Researcher: The target is the HicB-like antitoxin of toxin-antitoxin system domain-containing protein, from Pseudomonadota.

Target sequence: MYFKVNDQSVTGMSEGNQRTCNLKYDGDKQLRELTMIYPIFIFKTVEGFDGYFPDIDGCFFAGNTFADISKNAEEAFAVHIEALMNEGFPLPSPPKDPHRYIDDPRLKEEGGILGFVEIDPAKYESKAVKFNLTMSQNLLTAIDKFIATNRGYKNRSQFLAELAREKIIS

Starting minibinder: MDEREKKLRKRIFTPVLKKYINEYIKGEISKKEAENYFESMLSAMKRKSKEYAELYEELLEEFLKKLQ

Structure prediction before any mutation:
């Protein structure tokens, strides 16, 4: 049994909706207006439902009723992706061949249901804002040297953003 | 899973956990509804990975201590 979760923020926005069904391949990134489809695995529990995105490591969801699952999966996706992107990771690509999940042993062995979520990738494109700041040259040089020797950081922007997040959250 | 990865994954799990804890604190869901959510999330993580389930339990314990 297949279950589709609709992204309500996308429906009815554009006359270009003919692009929502397929990603046209021609090597041109200009076709990014098409929706992205992420499979979800859904399982019945004693008190409700649980599940996860097989292609998004660590993205889990749960709900009390089957009707809640579509909303909860979309909410879990949004919260998870925001957290990933705040840590400097890109939006994970959807699977190339999602039909292979039909026979996935994780579904068959536990009696799971294959569903999916439609995502508008434009909602998760770069939200970076360029701004200017002033910093002593000696400090900036020290930051660059630290980043060059520390595999946890790839650039100044990631370094500063992580430090700011840690201070705000702590 | 090393300590850096554990810390990262806890930060990623935190917003979802906070959402449901905050709803319970505000009275928007009952204690039973919150417990059912946490049990279902734990079940989902156990399906995927024992390591995720262990991290989730650690994170939940940390949050419960903060509520006391």
């Amino acid at each position: 049994m297949y279950f589709k979760v609709n992204d309500q923020s996308v429906t009815g926005m554009s006359e270009g909706n003919q692009r929502t069904c397929n990603l046209k391949y021609d090597g041109d990134k200009q076709l990014r207006e098409l929706t992205m489809i992420y499979p979800i695995f859904i399982f019945k529990t004693v008190e409700g439902f649980d599940g996860y995105f097989p292609d998004i490591d660590g993205c889990f969801f749960a709900g009390n009723t089957f009707a809640d699952i579509s909303k909860n999966a979309e909410e879990a996706f949004a919260v998870h992706i925001e957290a990933l992107m705040n840590e400097g990771f890109p939006l994970p690509s959807p699977p190339k061949d999602p039909h292979r999940y039909i026979d996935d042993p994780r579904l068959k062995e536990e009696g799971g249901i294959l569903g999916f979520v439609e995502i508008d990738p434009a909602k998760y494109e770069s939200k970076a804002v360029k701004f200017n700041l002033t910093m002593s040259q000696n400090l900036l040089t020290a930051i660059d040297k630290f980043i060059a020797t520390n595999r946890g950081y790839k650039n100044r922007s990631q370094f500063l953003a992580e430090l700011a997040r840690e201070k705000i959250i702590s | 899973m090393d300590e850096r990865e554990k810390k990262l994954r806890k930060r990623i799990f935190t917003p979802v956990l906070k959402k449901y804890i905050n709803e319970y604190i505000k009275g928007e869901i009952s204690k039973k509804e919150a417990e059912n959510y946490f049990e279902s999330m734990l079940s989902a993580m156990k399906r995927k990975s024992k390591e995720y389930a262990e991290l989730y339990e650690e994170l939940l314990e940390e949050f419960l201590k903060k509520l006391q």

Modeller: All structures and outcomes here are computed predictions, with no experimental check.

Researcher: What is the verdict on the first candidate, M45T in the binder's second helix?

Modeller: Neutral, by prediction, so the starting design remains the baseline. Methionine rests against the target's Phe60, and the shorter threonine still reaches it, suggesting that this contact needs no long side chain.

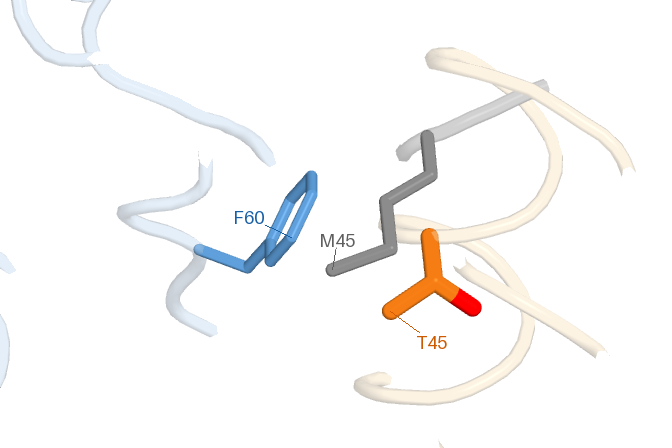
M45T beside target Phe60, with the old side chain gray, the new one orange and the target residue blue. Here and below, any dashes link polar atoms that lie close in one sampled model; the text follows the consensus of the predictions, so the two can differ.

Researcher: Is V16I, in the first helix, a gain, a loss or neutral for binding?

Modeller: A predicted gain, and it becomes the baseline. Both side chains pack against the target's Val79. Isoleucine adds one carbon, which may fill that hydrophobic contact more snugly.

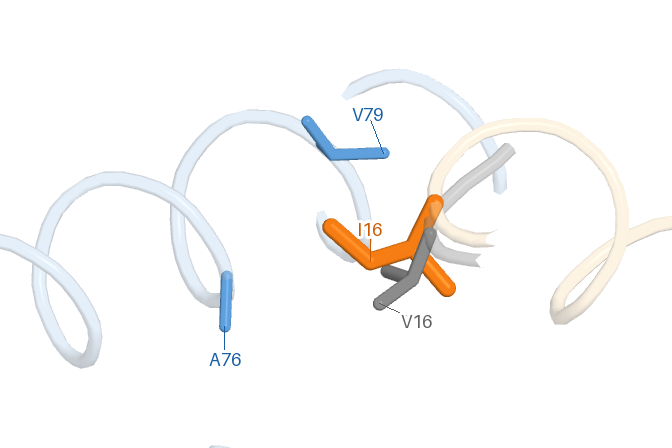
V16I with target Ala76 and Val79.

Researcher: How does a candidate with R47Q and K48R, in the second helix, bind compared with the baseline?

Modeller: Far more weakly, the predictions say. Binder Arg47 lies against target Phe43 and forms salt bridges with Asp50 and Glu110, whereas neutral glutamine holds no lasting contact. The new Arg48 picks up Phe43 and Glu110, but binder Ser43 loses its hydrogen bond to Asp50. Leaving that aspartate unpaired may be costly, though the two replacements cannot be judged separately.

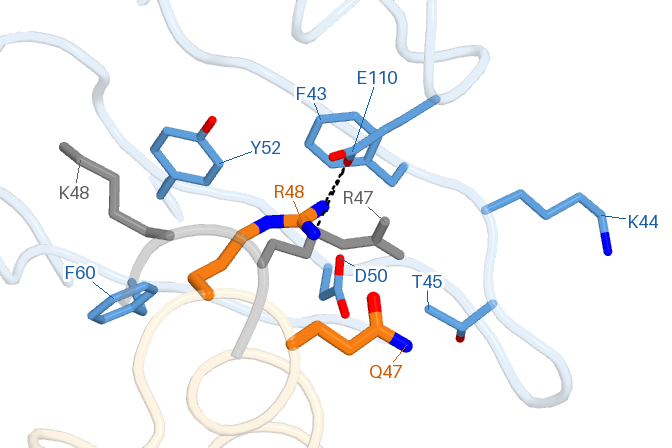
R47Q and K48R with target Phe43, Lys44, Thr45, Asp50, Tyr52, Phe60 and Glu110.

Researcher: Does N36R with R47T, in the same helix, impair binding?

Modeller: Yes, predicted binding is severely impaired, and no reliable bound arrangement emerges. Binder Asn36 only grazes target Glu47 and Asn64, so losing the Arg47 salt bridges seems the likelier cause, although N36R may contribute.

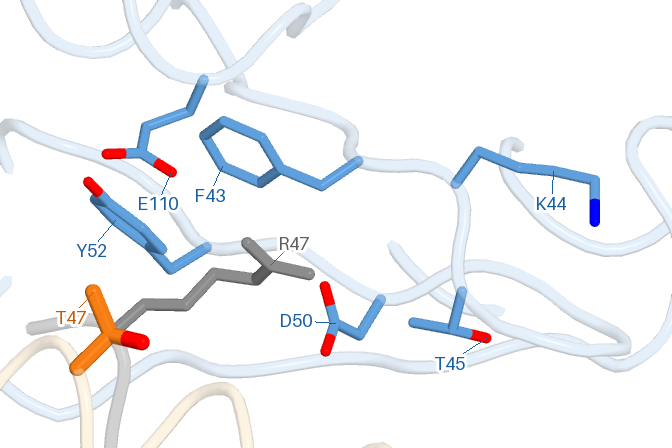
R47T with target Phe43, Lys44, Thr45, Asp50, Tyr52 and Glu110.

Researcher: Is binding lost with E39K and R47E together?

Modeller: Yes, modelled binding declines sharply, and the binder cannot be placed with confidence. Its Glu39, also in the second helix, has no stable target partner. R47E would put a negative charge beside target Asp50 and Glu110, plausibly turning attraction into repulsion. The baseline keeps Arg47.

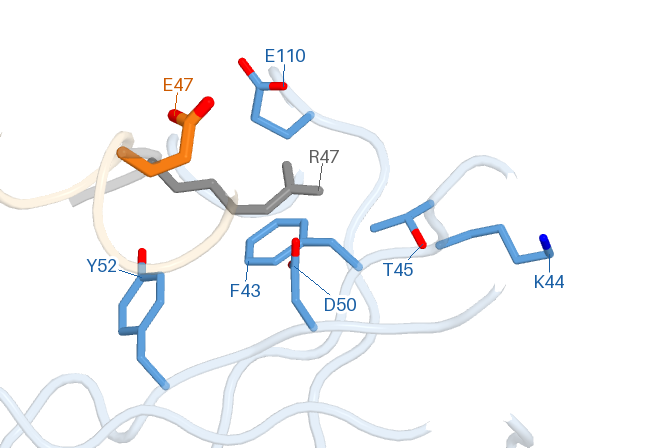
R47E with target Phe43, Lys44, Thr45, Asp50, Tyr52 and Glu110.

Researcher: Your verdict on R9Q, in the first helix?

Modeller: Detrimental in the prediction. Binder Arg9 forms a salt bridge with target Asp57, while glutamine merely brushes Asp57, Gly58 and His80. The binder's Tyr52 also loses its hydrogen bond to Asp57. Binder Lys48 pairs with that aspartate instead, apparently without making up the difference.

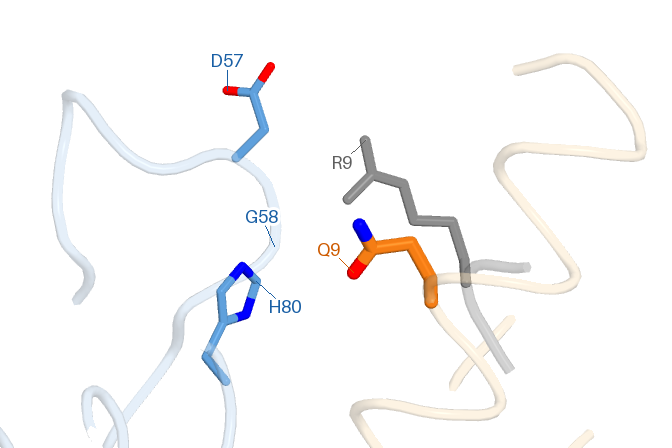
R9Q with target Asp57, Gly58 and His80.

Researcher: How would you label F13Q, one turn along: gain, loss or neutral?

Modeller: A large predicted loss. Binder Phe13 sits against target Gly58 in the baseline, and with glutamine no convincing complex forms. A polar amide is probably a poor substitute for a broad nonpolar ring there.

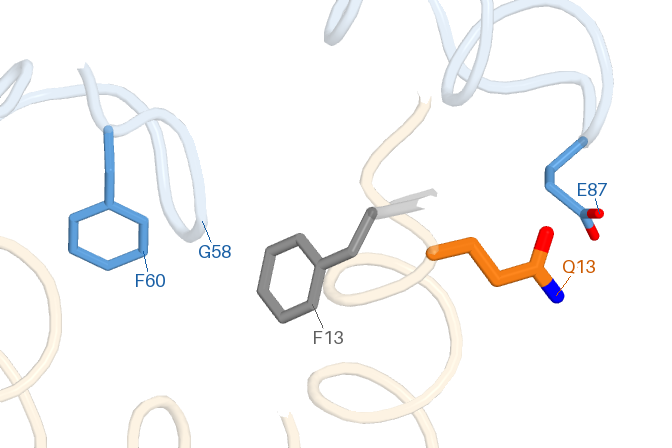
F13Q with target Gly58, Phe60 and Glu87.

Researcher: How does L8G with Y52N, in the first and third helices, compare with the baseline?

Modeller: It is expected to bind much more weakly. Glycine gives up Leu8's packing against target Glu87, Phe89 and Ile169. Asparagine keeps the hydrogen bond from binder position 52 to target Asp57, but loses the ring's packing on Asp57, Gly58 and Phe60. Either loss of surface could be responsible.

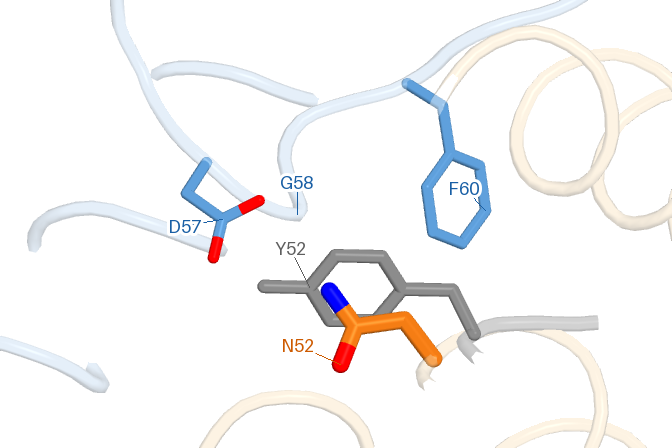
Y52N with target Asp57, Gly58 and Phe60.

Researcher: Does I25R, in the first helix, combined with M45T impair binding?

Modeller: No, it improves predicted binding, and both replacements join the baseline. Neither residue at binder position 25 holds a target contact, and Thr45 still meets target Phe60. Binder Phe13 moves from Gly58 to Phe60, and binder Tyr56 reaches that ring too. Since M45T alone is neutral, I25R or the combination appears to matter, though no direct contact explains how.

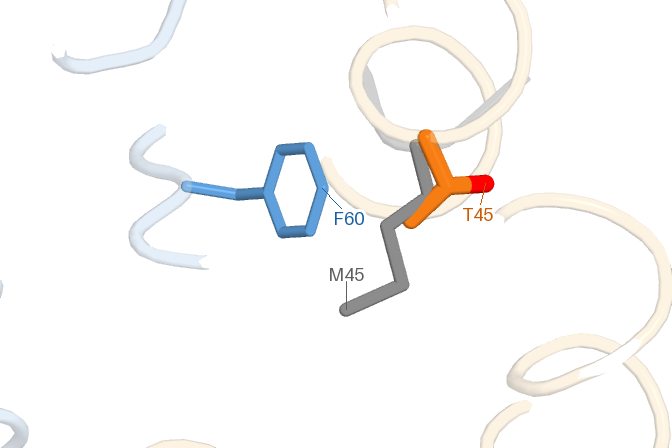
M45T with target Phe60.

Researcher: Is binding lost if that threonine then changes, with T45I?

Modeller: Yes, computed binding falls steeply. Isoleucine still touches target Phe60, but binder Tyr56 no longer does. Methionine and threonine are both tolerated, so neither size nor branching alone explains it. Perhaps extra bulk on a rigid, branched side chain disturbs the neighbouring packing.

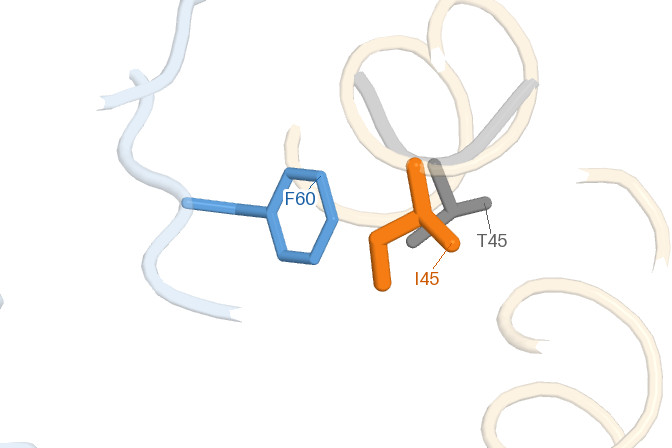
T45I with target Phe60.

Researcher: What is the verdict on Y20W, in the first helix?

Modeller: Beneficial, as modelled, and it is carried forward. Tyrosine hardly reaches target Ala62, whereas the larger tryptophan packs against it, and binder Arg9 gains a hydrogen bond to the backbone of target Asp57. These gains seem to outweigh the helix's lost packing on target Val79, Leu84 and Phe89.

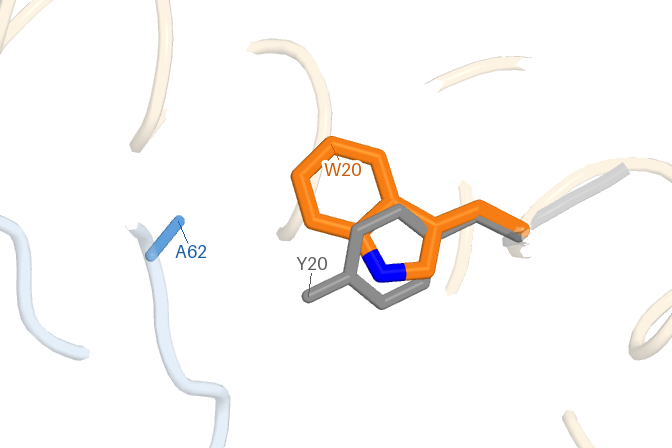
Y20W with target Ala62, the old binder laid onto the new pose.

Researcher: Gain, loss or neutral for F13L?

Modeller: A predicted loss. Binder Phe13 now packs against target Phe60, which leucine only skims. Together with the glutamine result, this suggests that the position needs the ring's reach as well as its hydrophobicity.

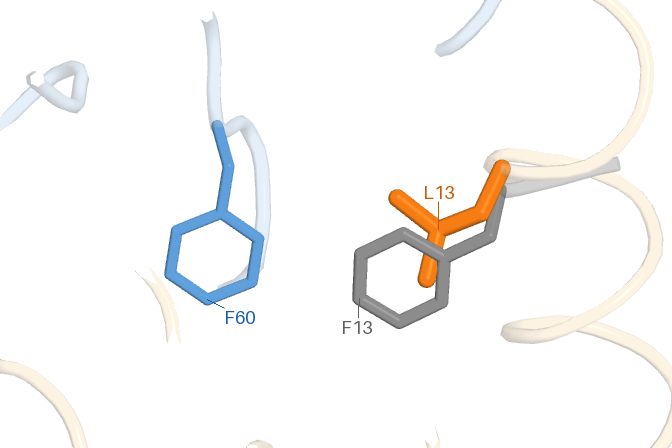
F13L with target Phe60.

Researcher: How does the M41L candidate bind relative to the baseline?

Modeller: About equally well in the prediction, so Met41 stays. From the second helix, methionine contacts target Phe60 and Phe61. Leucine keeps both and adds Ala62 as the binder shifts, with contacts traded elsewhere. Either hydrophobic side chain seems adequate.

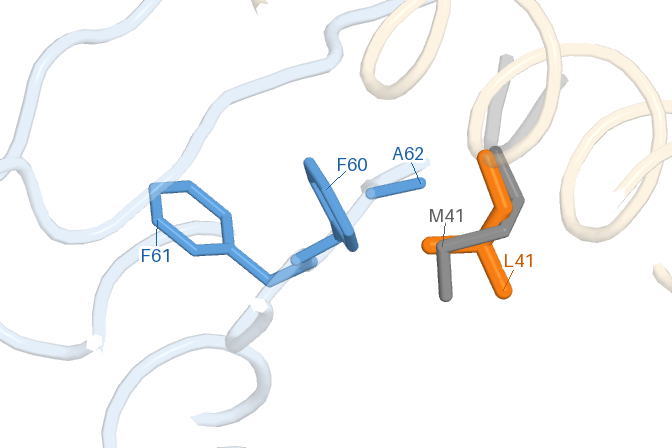
M41L with target Phe60, Phe61 and Ala62.

Researcher: Does S40G, next door, impair binding?

Modeller: No, modelled binding improves, giving a new baseline. Serine lightly touches several target residues, and glycine only grazes Asp50 and Ala62. Elsewhere, binder Leu8 regains target Phe89, Ile12 regains Leu84, and Ile16 meets Glu75. Glycine usually costs helix stability, but removing the side chain here may let the binder seat better.

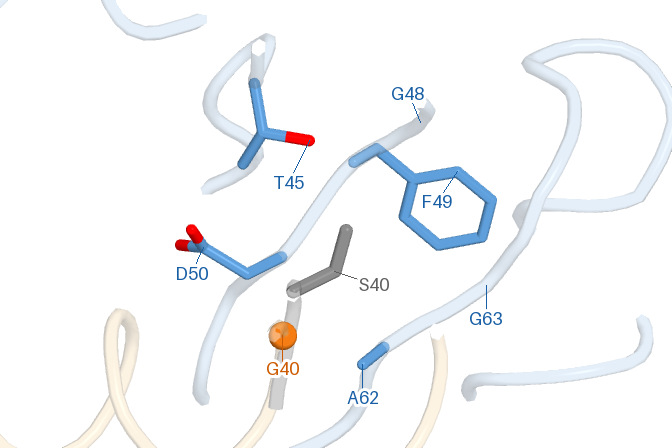
S40G with target Thr45, Gly48, Phe49, Asp50, Ala62 and Gly63.

Researcher: Is binding lost with R4L, early in the first helix, plus G40Y?

Modeller: Yes, it is predicted to drop greatly. Leucine loses Arg4's packing and backbone hydrogen bond with target Ser170. Tyrosine adds packing and hydrogen bonds to the backbone of target Glu47 and Gly48, but binder Glu33 and Asn36 lose interactions with target Asn64. The ring may act as a wedge, although its effect cannot be separated from that of R4L.

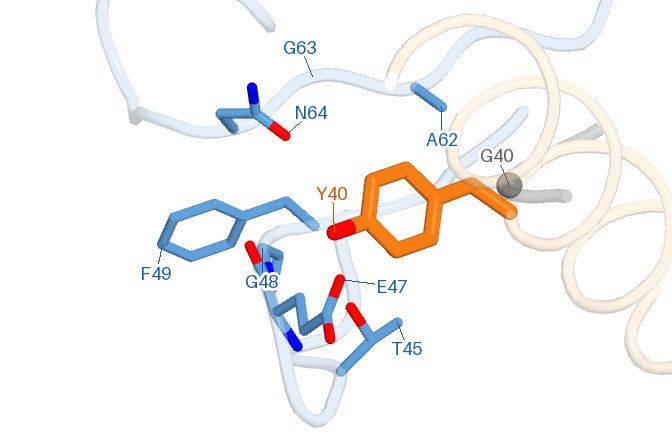
G40Y with target Thr45, Glu47, Gly48, Phe49, Ala62, Gly63 and Asn64.

Researcher: And the verdict on I16W?

Modeller: Strongly detrimental, by prediction. Tryptophan keeps isoleucine's contacts with target Glu75 and Val79 and adds Ala76 and Ile169, while binder Lys19 stops packing on Glu75. The contacts alone hardly explain so large a drop. The site may have room for the step from valine to isoleucine but accept an indole only with strain.

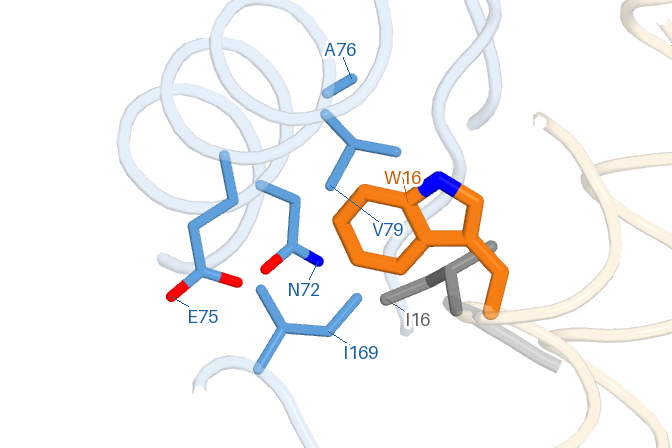
I16W with target Asn72, Glu75, Ala76, Val79 and Ile169, the old binder laid onto the new pose.

Researcher: Would you call L42E with K48E, in the second helix, a gain, a loss or neutral?

Modeller: A large computed loss. Binder position 42 has no regular target contact either way. Lys48 lies along target Tyr52 and Phe60, near the like-charged Arg106. Glutamate escapes that repulsion but approaches target Asp57 and loses the Tyr52 packing. The new charge conflict is a plausible cause, though L42E may share the blame.

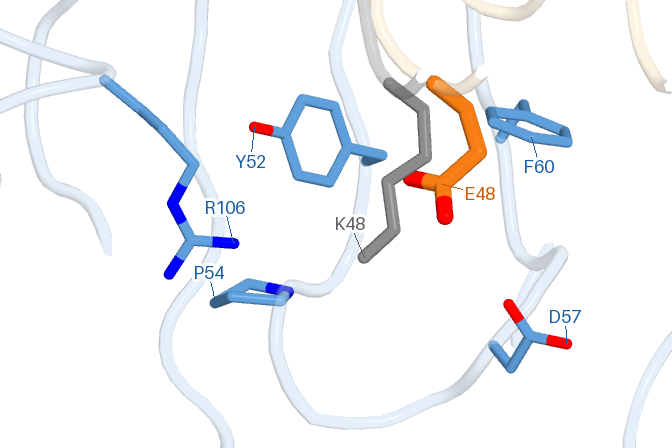
K48E with target Tyr52, Pro54, Asp57, Phe60 and Arg106.

Researcher: How does P15M, in the first helix, with T45F compare with the baseline?

Modeller: Its expected binding is far weaker. Methionine packs on target Val79, which proline only brushes, and phenylalanine keeps the contact with target Phe60. However, binder Phe13 loses Phe60, Leu8 loses Phe89 and Ile12 loses Leu84. Crowding at position 45 would fit the T45I result, but neither replacement is isolated here.

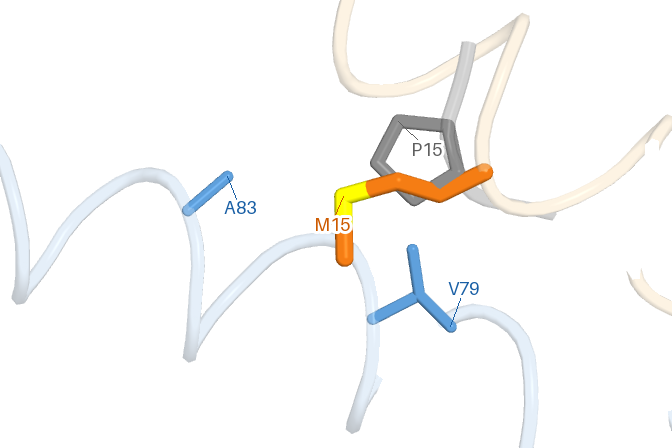
P15M with target Val79 and Ala83.

Researcher: Does L8R with Y37W, one in each of the first two helices, impair binding?

Modeller: Yes, predicted binding suffers badly, and the binder sits differently. Position 8 leaves target Glu87, Phe89 and Ile169 to hydrogen bond with the backbone of Lys44 and Glu110. Position 37 moves from target Ala62 and Gly63 to Asp57 and Gly58. A charge in a largely nonpolar patch or a bulkier ring could each upset the original fit.

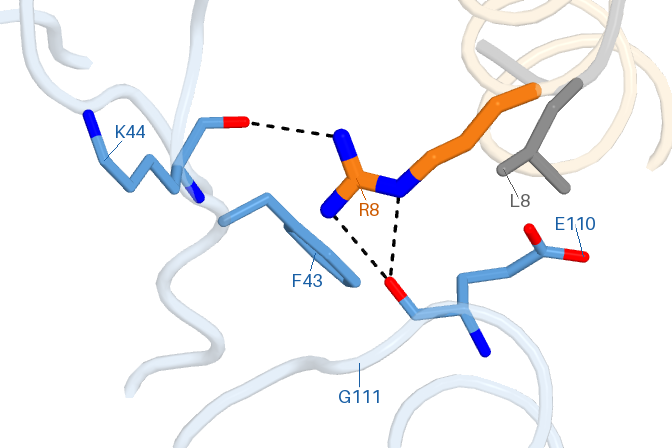
L8R with target Phe43, Lys44, Glu110 and Gly111, the old binder laid onto the new pose.

Researcher: Which design comes out best overall?

Modeller: The baseline carrying V16I, Y20W, I25R, S40G and M45T. It is predicted to bind far better than the start, with a confidently modelled interface. In this complex, binder Trp20 hydrogen bonds to target Glu75 instead of packing on Ala62.

Final sequence: MDEREKKLRKRIFTPILKKWINEYRKGEISKKEAENYFEGMLSATKRKSKEYAELYEELLEEFLKKLQ

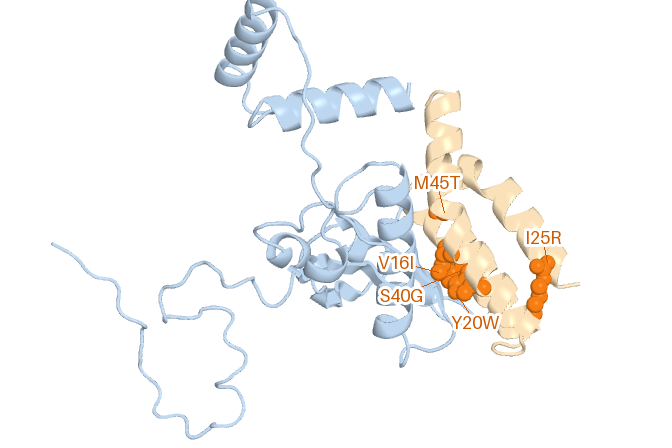
The whole final complex, with the target pale blue, the binder pale orange and side chains that differ from the start as orange spheres.

Researcher: What does this target want from a binder?

Modeller: The predictions favor well-fitted packing around target Phe60, from an aromatic ring at binder position 13, methionine or leucine at 41, threonine or methionine at 45, and tyrosine at 52. Along the first helix, they favor aliphatic side chains: Leu8 against target Phe89 and Ile169, Ile12 against Ala83 and Leu84, and Ile16 against Val79. Tryptophan is preferred at 20 and glycine at 40.

They also favor positive partners for the target's acidic residues, with binder Arg9 facing Asp57 and Arg47 facing Asp50 and Glu110. The evidence for positions 8, 47, 48 and 52 comes only from paired replacements, Ile12 is never varied, and the role of Arg25 remains unexplained.

The things to avoid appear to be removing Arg9 or Arg47, placing acids at 47 or 48, giving up the ring at 13, and adding rigid bulk at 16, 45 or probably 40. A larger side chain can touch more of this target and still weaken predicted binding.